# Nanobody substitutions against an Aha1-like domain

The target is the Activator of Hsp90 ATPase homologue 1/2-like C-terminal domain-containing protein from Pseudomonadota.

Target sequence: MSEKRSAPFVIERTFSAPRALVYAALTEARHLSQWMAPAGMEITQCKVDARVGGTFHYAMKARGFAAAPTMWGKWTFRELEAPRRLVAVVQFSDADGGVTRHPLAPQWPLLTLSTTTLGEAPGGTLMQVEWRALDANAGEQATFDASHAAMTMGWRATMDVLDGYLQQHK

Starting nanobody, numbered sequentially along the chain: EVQLVESGGGLVQPGGSLTLSCAASGFTFTLYIMAWYRQAPGKKRELVAGVFHDMPDGYMDSVKGRFTISRDNAKNSVYLQMNSLRAEDTAVYYCAAVGLSDSSIKYWGQGTLVTVSS

Here is the predicted structure of the unmutated complex.
Amino acid sequence: MSEKRSAPFVIERTFSAPRALVYAALTEARHLSQWMAPAGMEITQCKVDARVGGTFHYAMKARGFAAAPTMWGKWTFRELEAPRRLVAVVQFSDADGGVTRHPLAPQWPLLTLSTTTLGEAPGGTLMQVEWRALDANAGEQATFDASHAAMTMGWRATMDVLDGYLQQHK
Amino acid sequence: EVQLVESGGGLVQPGGSLTLSCAASGFTFTLYIMAWYRQAPGKKRELVAGVFHDMPDGYMDSVKGRFTISRDNAKNSVYLQMNSLRAEDTAVYYCAAVGLSDSSIKYWGQGTLVTVSS
Repeated sequence: MSEKRSAPFVIERTFSAPRALVYAALTEARHLSQWMAPAGMEITQCKVDARVGGTFHYAMKARGFAAAPTMWGKWTFRELEAPRRLVAVVQFSDADGGVTRHPLAPQWPLLTLSTTTLGEAPGGTLMQVEWRALDANAGEQATFDASHAAMTMGWRATMDVLDGYLQQHK
Repeated sequence: EVQLVESGGGLVQPGGSLTLSCAASGFTFTLYIMAWYRQAPGKKRELVAGVFHDMPDGYMDSVKGRFTISRDNAKNSVYLQMNSLRAEDTAVYYCAAVGLSDSSIKYWGQGTLVTVSS
């Protein structure tokens, strides 16, 4: 029997691009606004202050759909070590940058912690993302733990978009 | 080929009830939040309710206590029970599949019209 544990979510991807470019794509509004949204979605607002204590605050909606509801998110940077490491608190937000709960899943953790490391790899960059619930109660942690398969699906799709973006900007 | 097919809309009197259904196919149903949105004429499409597995439901304030969302993962179906209907509930209701961690809307249904009128 496996013991219950608070294992983080981990996913890796190799990109055929130099680390400096991958790091810029994760920290600059001109890049984030182009790739961060999943297929079928578009970033409609994007503000980035890439420093410790700064934020990445964004809005997105379904592409080509004027009446679509707007979703807001915010990252608060905890560590920035160009070109190899980025640590941010990830949260939902309102339009003014206030922290909000997930509107459709109230047991999703209020805060999650994303740790991205960029290593050298043959012909490119190995990106590892570790993601964990931060200060979660038992219900929030259980929701996060039950969601690893959904997070894998979401991250793979997002990393595919990033890969295509990086190919166009090398 | 993803499909979300809504049914159960129609004309109902104020104070009445309706059950909406959405049948899903072409994707792994259990990996998504299933949600209902609605759009009244001239208005933005707004979230009504969402559910992920058997986790607690999310509702917009104006429908709390009147509407109940549920899902049947064995049938790949999501339902919206609407009670105590009001004229302001008149809208096209859309089923949606929503990404859990980012709230991104991945798939939309075609919609079913609910008209609340005497």

All structures and binding outcomes here are computed predictions, not measurements.

## Step 1: Asp102Gly and Ser103Asn

In the binder's CDR3, Asp102 grazes target Pro38, Met60 and Phe92, while Ser103 rests against that same phenylalanine. With both replaced, predicted affinity decreases sharply, and the start remains the running best. No reliable pose emerges. Glycine may loosen the loop, though this pair alone cannot separate the two effects.

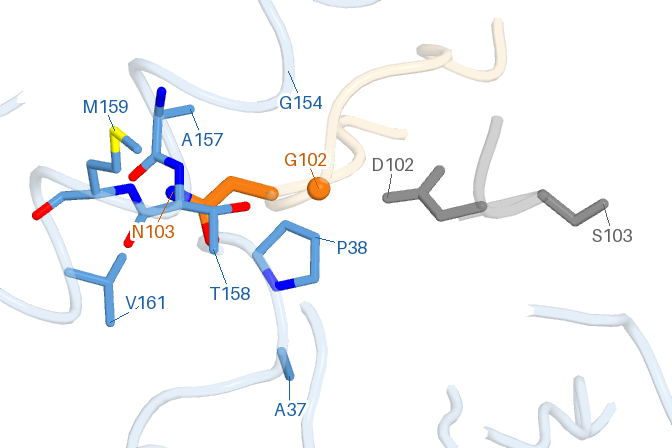
Asp102Gly and Ser103Asn near target Pro38, Gly154 and Thr158, with old side chains gray, new ones orange and target residues blue. Only one of the repeated predictions is pictured each time, with dashes for its possible hydrogen bonds; the discussion ignores those that don't recur across predictions.

## Step 2: Ala35Ile and Ile105Asn

Binder Ala35 in CDR1 contacts target Leu104, and Ile105 in CDR3 contacts target Pro69. The result is a large predicted loss, with no dependable placement of the binder. Isoleucine may crowd a tight spot, or asparagine may give up useful nonpolar surface.

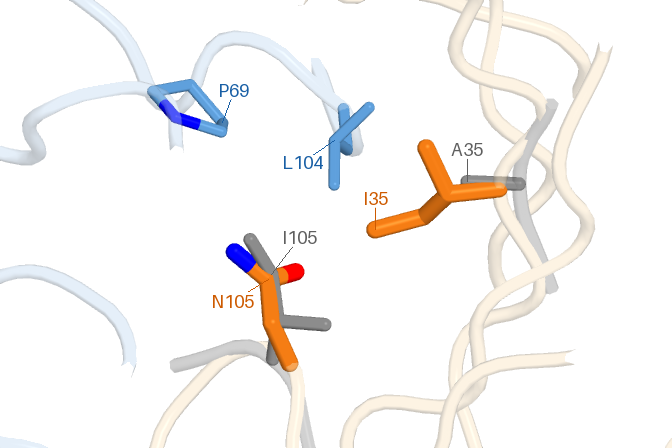
Ala35Ile and Ile105Asn beside target Pro69 and Leu104.

## Step 3: Leu100Lys and Ser104Trp

CDR3 Leu100 lies against target Trp108 and Ser147 and makes a backbone hydrogen bond to target His102; binder Ser104 meets target Met41. Predicted affinity decreases steeply. The new contacts are uncertain, but burying a charge and forcing in a large ring are both plausible costs.

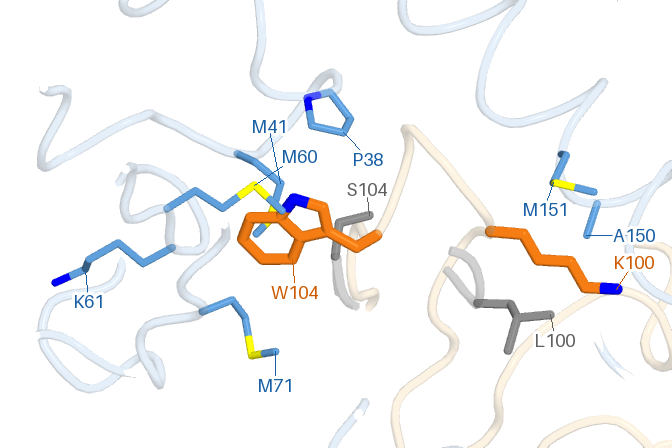
Leu100Lys and Ser104Trp with target Met41, Met60 and Ala150.

## Step 4: Gly58Ala and Ser103Asn

CDR2 Gly58 only brushes the target loop residues Pro103, Leu104 and Pro106, and binder Ser103 contacts target Phe92. The pair brings a large predicted gain and becomes the running best.

Ala58 now sits against target Leu104 and Pro106, while Asn103 reaches target Met71, Phe92, His102 and Pro103. Each slightly larger side chain seems to fill spare room, although neither can be credited alone. Asn103's presence here also suggests that Asp102Gly drives the loss in step 1.

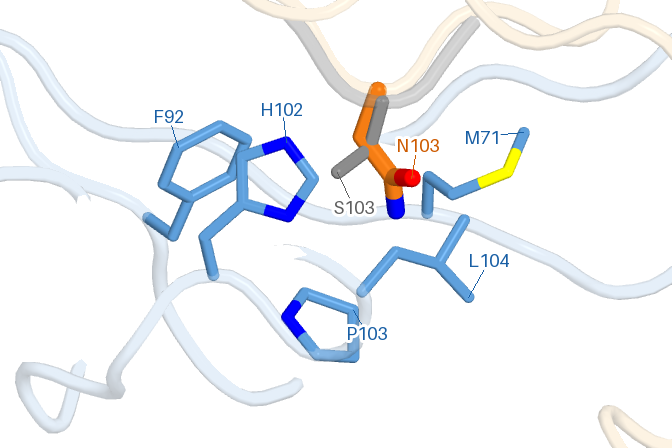
Ser103Asn among target Met71, Phe92, His102 and Pro103.

## Step 5: Leu31Asp and Asn103Asp

CDR1 Leu31 covers Ala149, Ala150 and Met153 on a target helix, and binder Asn103 holds the contacts just described. A large predicted loss follows. Asp31 only skims target Ala150 and Met153, whereas Asp103 keeps the asparagine's neighbours. Weaker helix packing and the cost of stripping water from either carboxylate could both contribute.

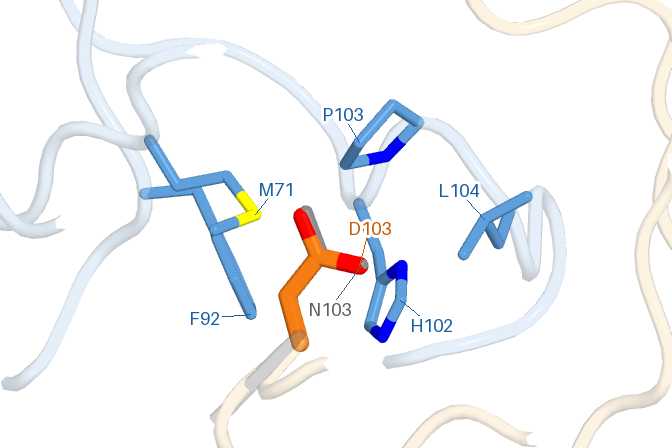
Asn103Asp with target Met71, Phe92 and His102.

## Step 6: Ala35Arg and Gly50Pro

Binder Ala35 contacts target Leu104, which Gly50 in CDR2 touches lightly. Predicted affinity decreases greatly, and the complex cannot be modelled with confidence. Arginine is probably too long and polar beside this leucine, and proline may distort the binder's backbone.

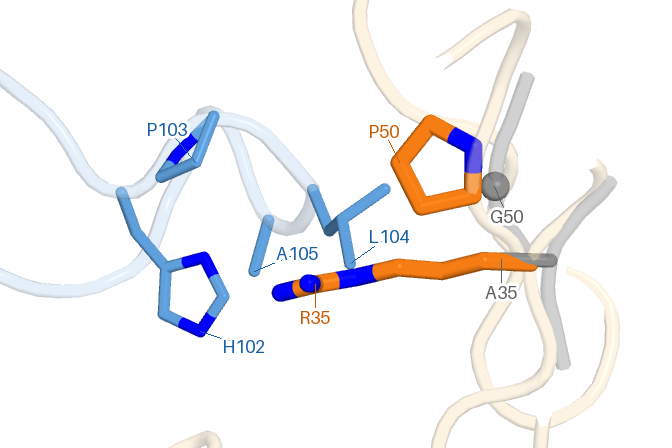
Ala35Arg and Gly50Pro by the target loop from His102 to Ala105.

## Step 7: Asp57Ser and Ser101Arg

CDR2 Asp57 is at the edge of target Pro106, and CDR3 Ser101 meets target Trp108 and Trp131. Predicted affinity increases, so both substitutions enter the running best.

Arg101 extends along target Trp131, Gly154 and Trp155 and hydrogen bonds to Thr158, while binder Asp102 settles against target Met60. Ser57 remains peripheral. Arginine's long stem and polar tip appear to suit an aromatic patch bordered by a hydroxyl, but the gain belongs to the pair.

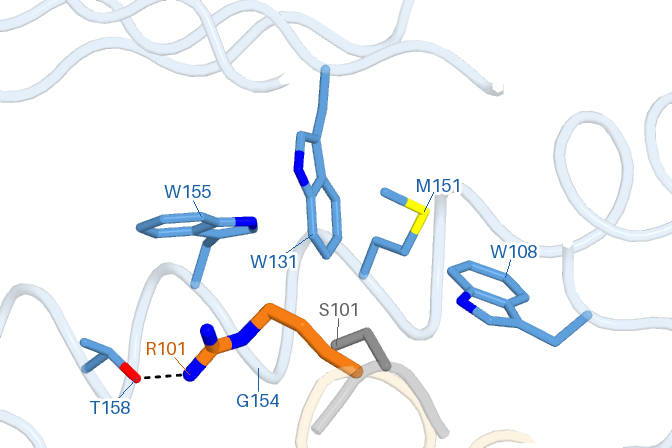
Ser101Arg alongside target Trp131, Gly154, Trp155 and Thr158.

## Step 8: Ser104Arg and Ile105Leu

In the running best, Ser104 contacts target Pro38 and Met41, and Ile105 contacts target Met71. Changing them produces a large predicted loss and leaves the pose unresolved. Arginine may overfill the serine's space, and even leucine's different branching could disturb CDR3.

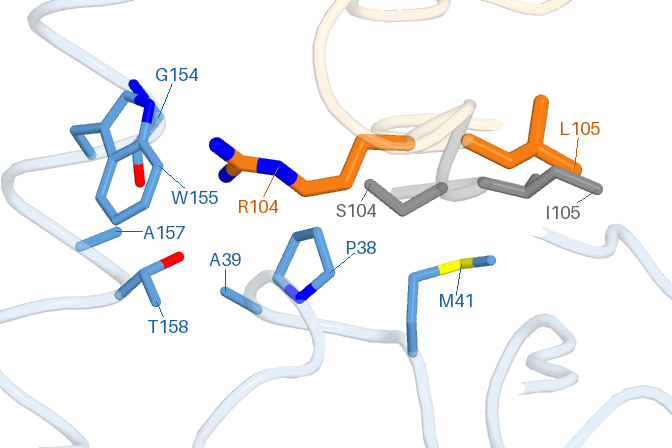
Ser104Arg and Ile105Leu with target Pro38, Met41 and Trp155.

## Step 9: Ala58Val and Leu100Ser

Binder Ala58 fits against target Leu104 and Pro106. Binder Leu100 contacts target Trp108 and Ala150 and retains its backbone bond to His102. Predicted affinity decreases markedly, without a trustworthy pose. Valine may be too wide for one site, and serine too small and polar for the other.

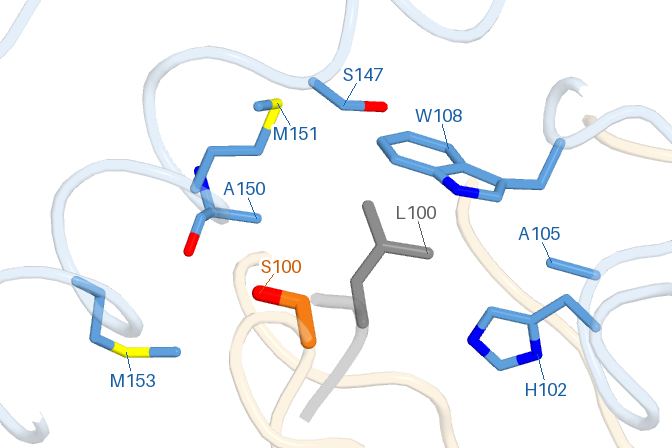
Leu100Ser near target His102, Trp108 and Ala150.

## Step 10: Phe52Ile and Leu100Trp

CDR2 Phe52 and CDR3 Leu100 both touch target Ala150, with the leucine also engaging target His102 and Trp108. The predicted loss is large, and the binder's position is uncertain. Isoleucine may fall short of the helix, while tryptophan may exceed the room available to leucine.

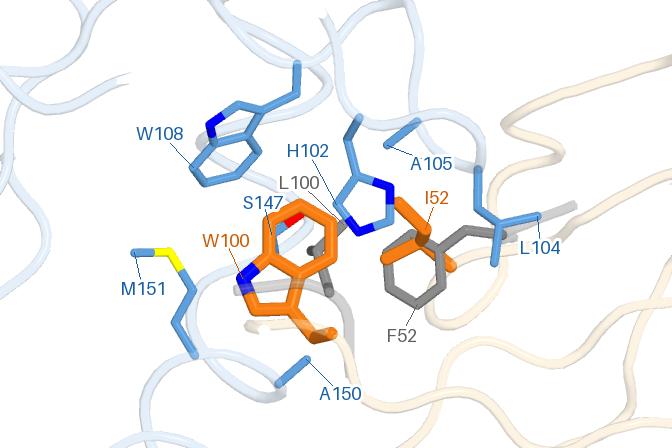
Phe52Ile and Leu100Trp with target His102, Trp108 and Ala150.

## Step 11: Arg101Val

Binder Arg101 runs along target Trp131, Gly154 and Trp155 and bonds to Thr158. With valine, predicted affinity is essentially unchanged, and the running best keeps arginine. Val101 contacts target Trp131 and Met151 without the hydrogen bond. Nonpolar packing apparently compensates, so neither that bond nor the positive charge looks essential.

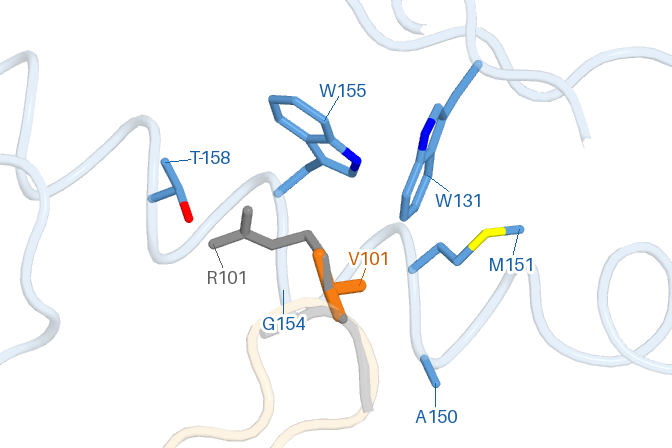
Arg101Val beside target Trp131, Met151 and Thr158.

## Step 12: Gly99Asp

CDR3 Gly99 makes only glancing contact with target His102. Aspartate gives a predicted gain and is carried forward. It merely brushes target Gly154, while framework Lys44 picks up contact with target Ala67. The local contacts do not explain the gain; a less flexible CDR3 is one possibility.

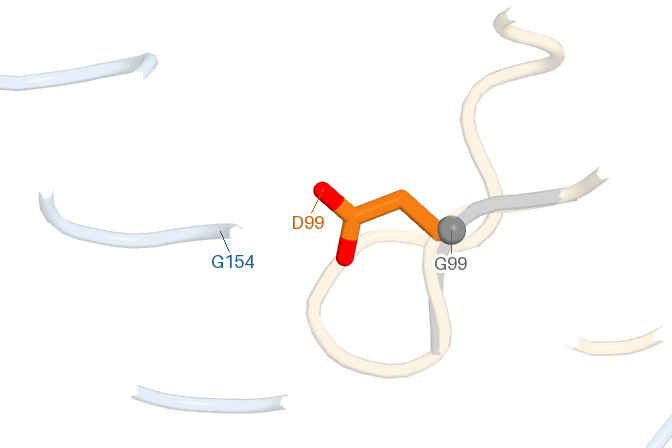
Gly99Asp next to target Gly154.

## Step 13: Gly50Trp and Ile105Lys

Binder Gly50 grazes target Leu104, and binder Ile105 now only skims target Met41 and Pro69. Predicted affinity decreases heavily, and no reliable complex is obtained. Light contact need not mean free space: tryptophan may collide with the target loop, while lysine brings charge to nonpolar surroundings.

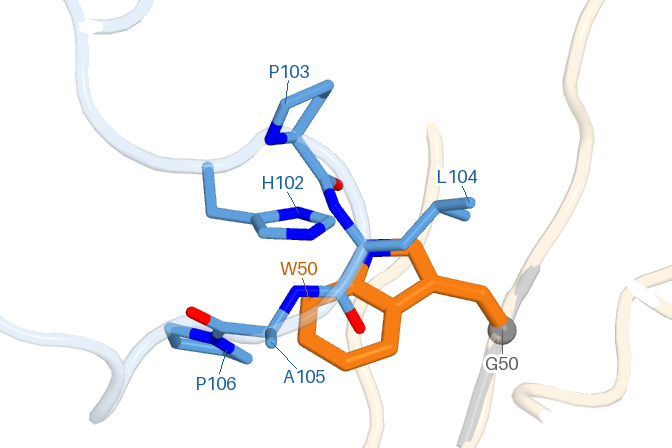
Gly50Trp by target Pro103, Leu104 and Ala105.

## Step 14: Leu31Trp and Ala58Glu

Binder Leu31 rests on target Ala149 and Met153, and binder Ala58 on target Leu104 and Pro106. This pair causes a large predicted loss, with the pose left in doubt. Glutamate seems ill suited to a small nonpolar site, and tryptophan may fit the helix poorly.

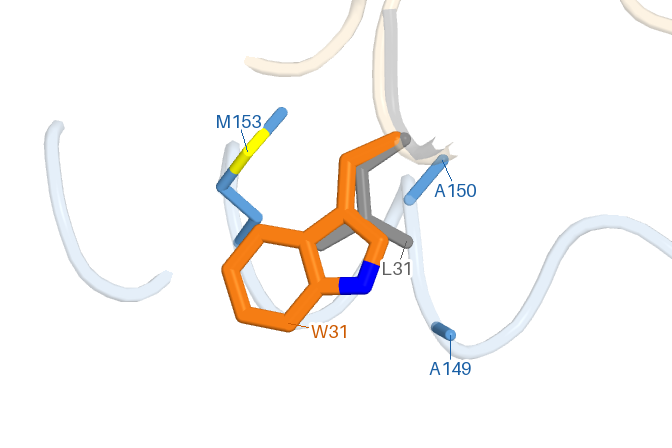
Leu31Trp with target Ala149, Ala150 and Met153.

## Step 15: Tyr32Val and Asp102Val

CDR1 Tyr32 leans on target Met153, and CDR3 Asp102 on target Met60. With valine at both, predicted affinity decreases substantially. New contacts cannot be assigned reliably, but removing a ring from beside methionine or altering the CDR3 turn could be responsible.

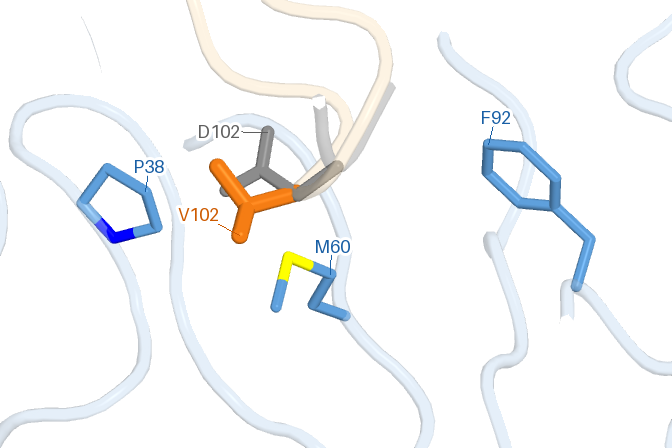
Asp102Val near target Pro38, Met60 and Phe92.

## Step 16: Met55Val and Asn103Met

CDR2 Met55 reaches target Thr143, while binder Asn103 sits among target Met71, Phe92, His102 and Pro103. The outcome is a large predicted loss.

Val55 nearly loses touch with Thr143. Met103 keeps the asparagine's partners and adds target Leu104, and binder Lys44 no longer lies near the like charge of target Lys61. These apparent benefits leave the loss poorly explained; shorter reach at binder position 55 or strain at 103 may outweigh them.

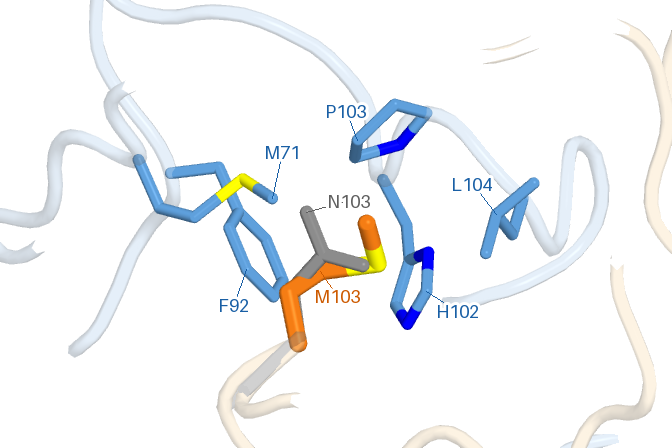
Asn103Met among target Met71, Phe92, His102 and Leu104.

## Step 17: Arg101Tyr and Asn103Asp

Binder Arg101 lies along target Trp131, Gly154 and Trp155, hydrogen bonding to Thr158 and the Gly154 backbone. Binder Asn103 occupies its site beside target Phe92. Predicted affinity decreases sharply.

Tyr101 adds target Met151 but makes neither bond, and Asp103 loses Phe92. Binder Ser104 and framework Trp108 lose their packing with target Pro38 and Pro69, respectively, although the two lysines again separate. Since valine is tolerated without arginine's bonding, suspicion falls on Asp103, shared with step 5, or on tyrosine's bulk.

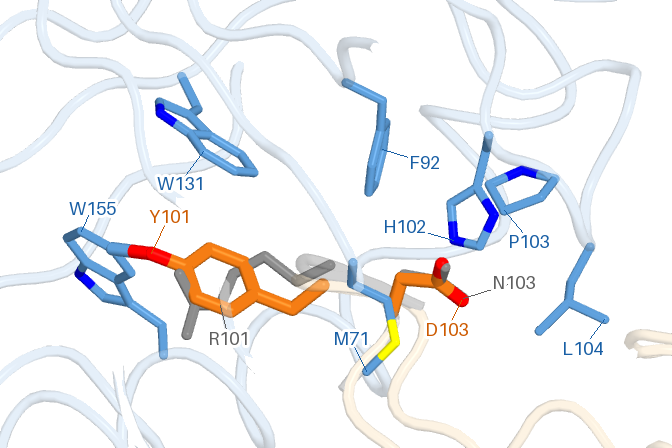
Arg101Tyr and Asn103Asp with target Phe92, His102, Trp131 and Trp155.

## Step 18: Met55Trp and Ser104Lys

Binder Met55 contacts target Thr143, and binder Ser104 contacts target Pro38 and Met41. The substitutions yield a large predicted loss.

Trp55 keeps Thr143 and adds target Ala105. Lys104 meets target Pro38 and Met60 and bonds to the Met36 backbone. Meanwhile, binder Asp102 loses target Met60, and binder Lys44 parts from both target Ala67 and Lys61. The long Lys104 may displace neighbouring contacts, though Trp55 could also contribute.

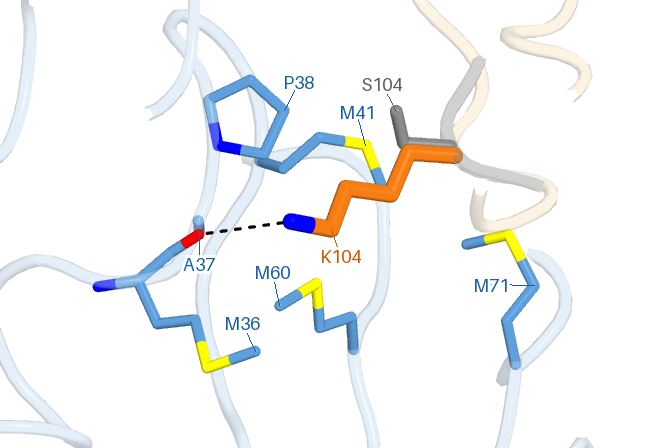
Ser104Lys beside target Met36, Pro38, Met41 and Met60.

## The resulting design

The best design overall comes from step 12 and carries Asp57Ser, Gly58Ala, Gly99Asp, Ser101Arg and Ser103Asn. It shows a large predicted gain over the start, with a confidently modelled interface.

Final sequence: EVQLVESGGGLVQPGGSLTLSCAASGFTFTLYIMAWYRQAPGKKRELVAGVFHDMPSAYMDSVKGRFTISRDNAKNSVYLQMNSLRAEDTAVYYCAAVDLRDNSIKYWGQGTLVTVSS

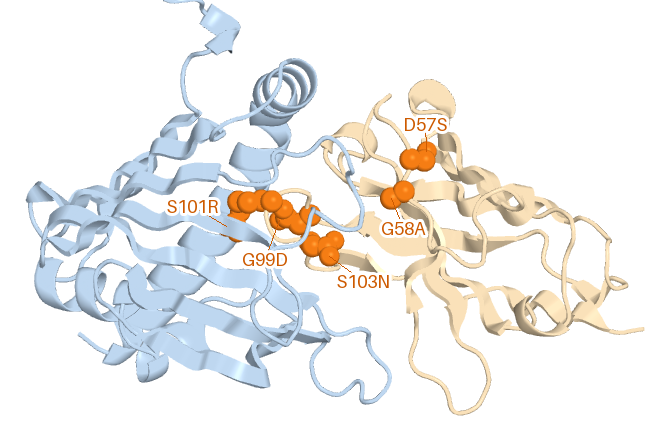
The whole complex, with the target pale blue, the binder pale orange and side chains that differ from the start as orange spheres.

## What the predictions favor

The predictions favor a close nonpolar fit around the target loop bearing Leu104, supplied by binder Ile33, Leu47, Ala58 and Val98. Binder Leu31, Tyr32, Phe52 and Met55 cover the helical surface from target Thr143 to Met153. Framework Tyr37, Arg45 and Trp108 hold the target loop from Phe65 to Pro69, although they are untested.

In CDR3, the favored arrangement has aspartate at 99, leucine at 100 against target Trp108, and arginine or valine at 101 against target Trp131. Aspartate stays at 102, a neutral asparagine fills the site at 103, and a small serine remains at 104 beside isoleucine at 105.

The predictions disfavor variants with bulk at binder positions 35, 50 or 104, anything tried larger than alanine at 58, or charge at 31, 100, 103 or 105. These cautions all come from paired substitutions, many without a reliable pose, so each is provisional. Extra contacts alone do not ensure a predicted gain, and preserving the surrounding fit appears to matter more.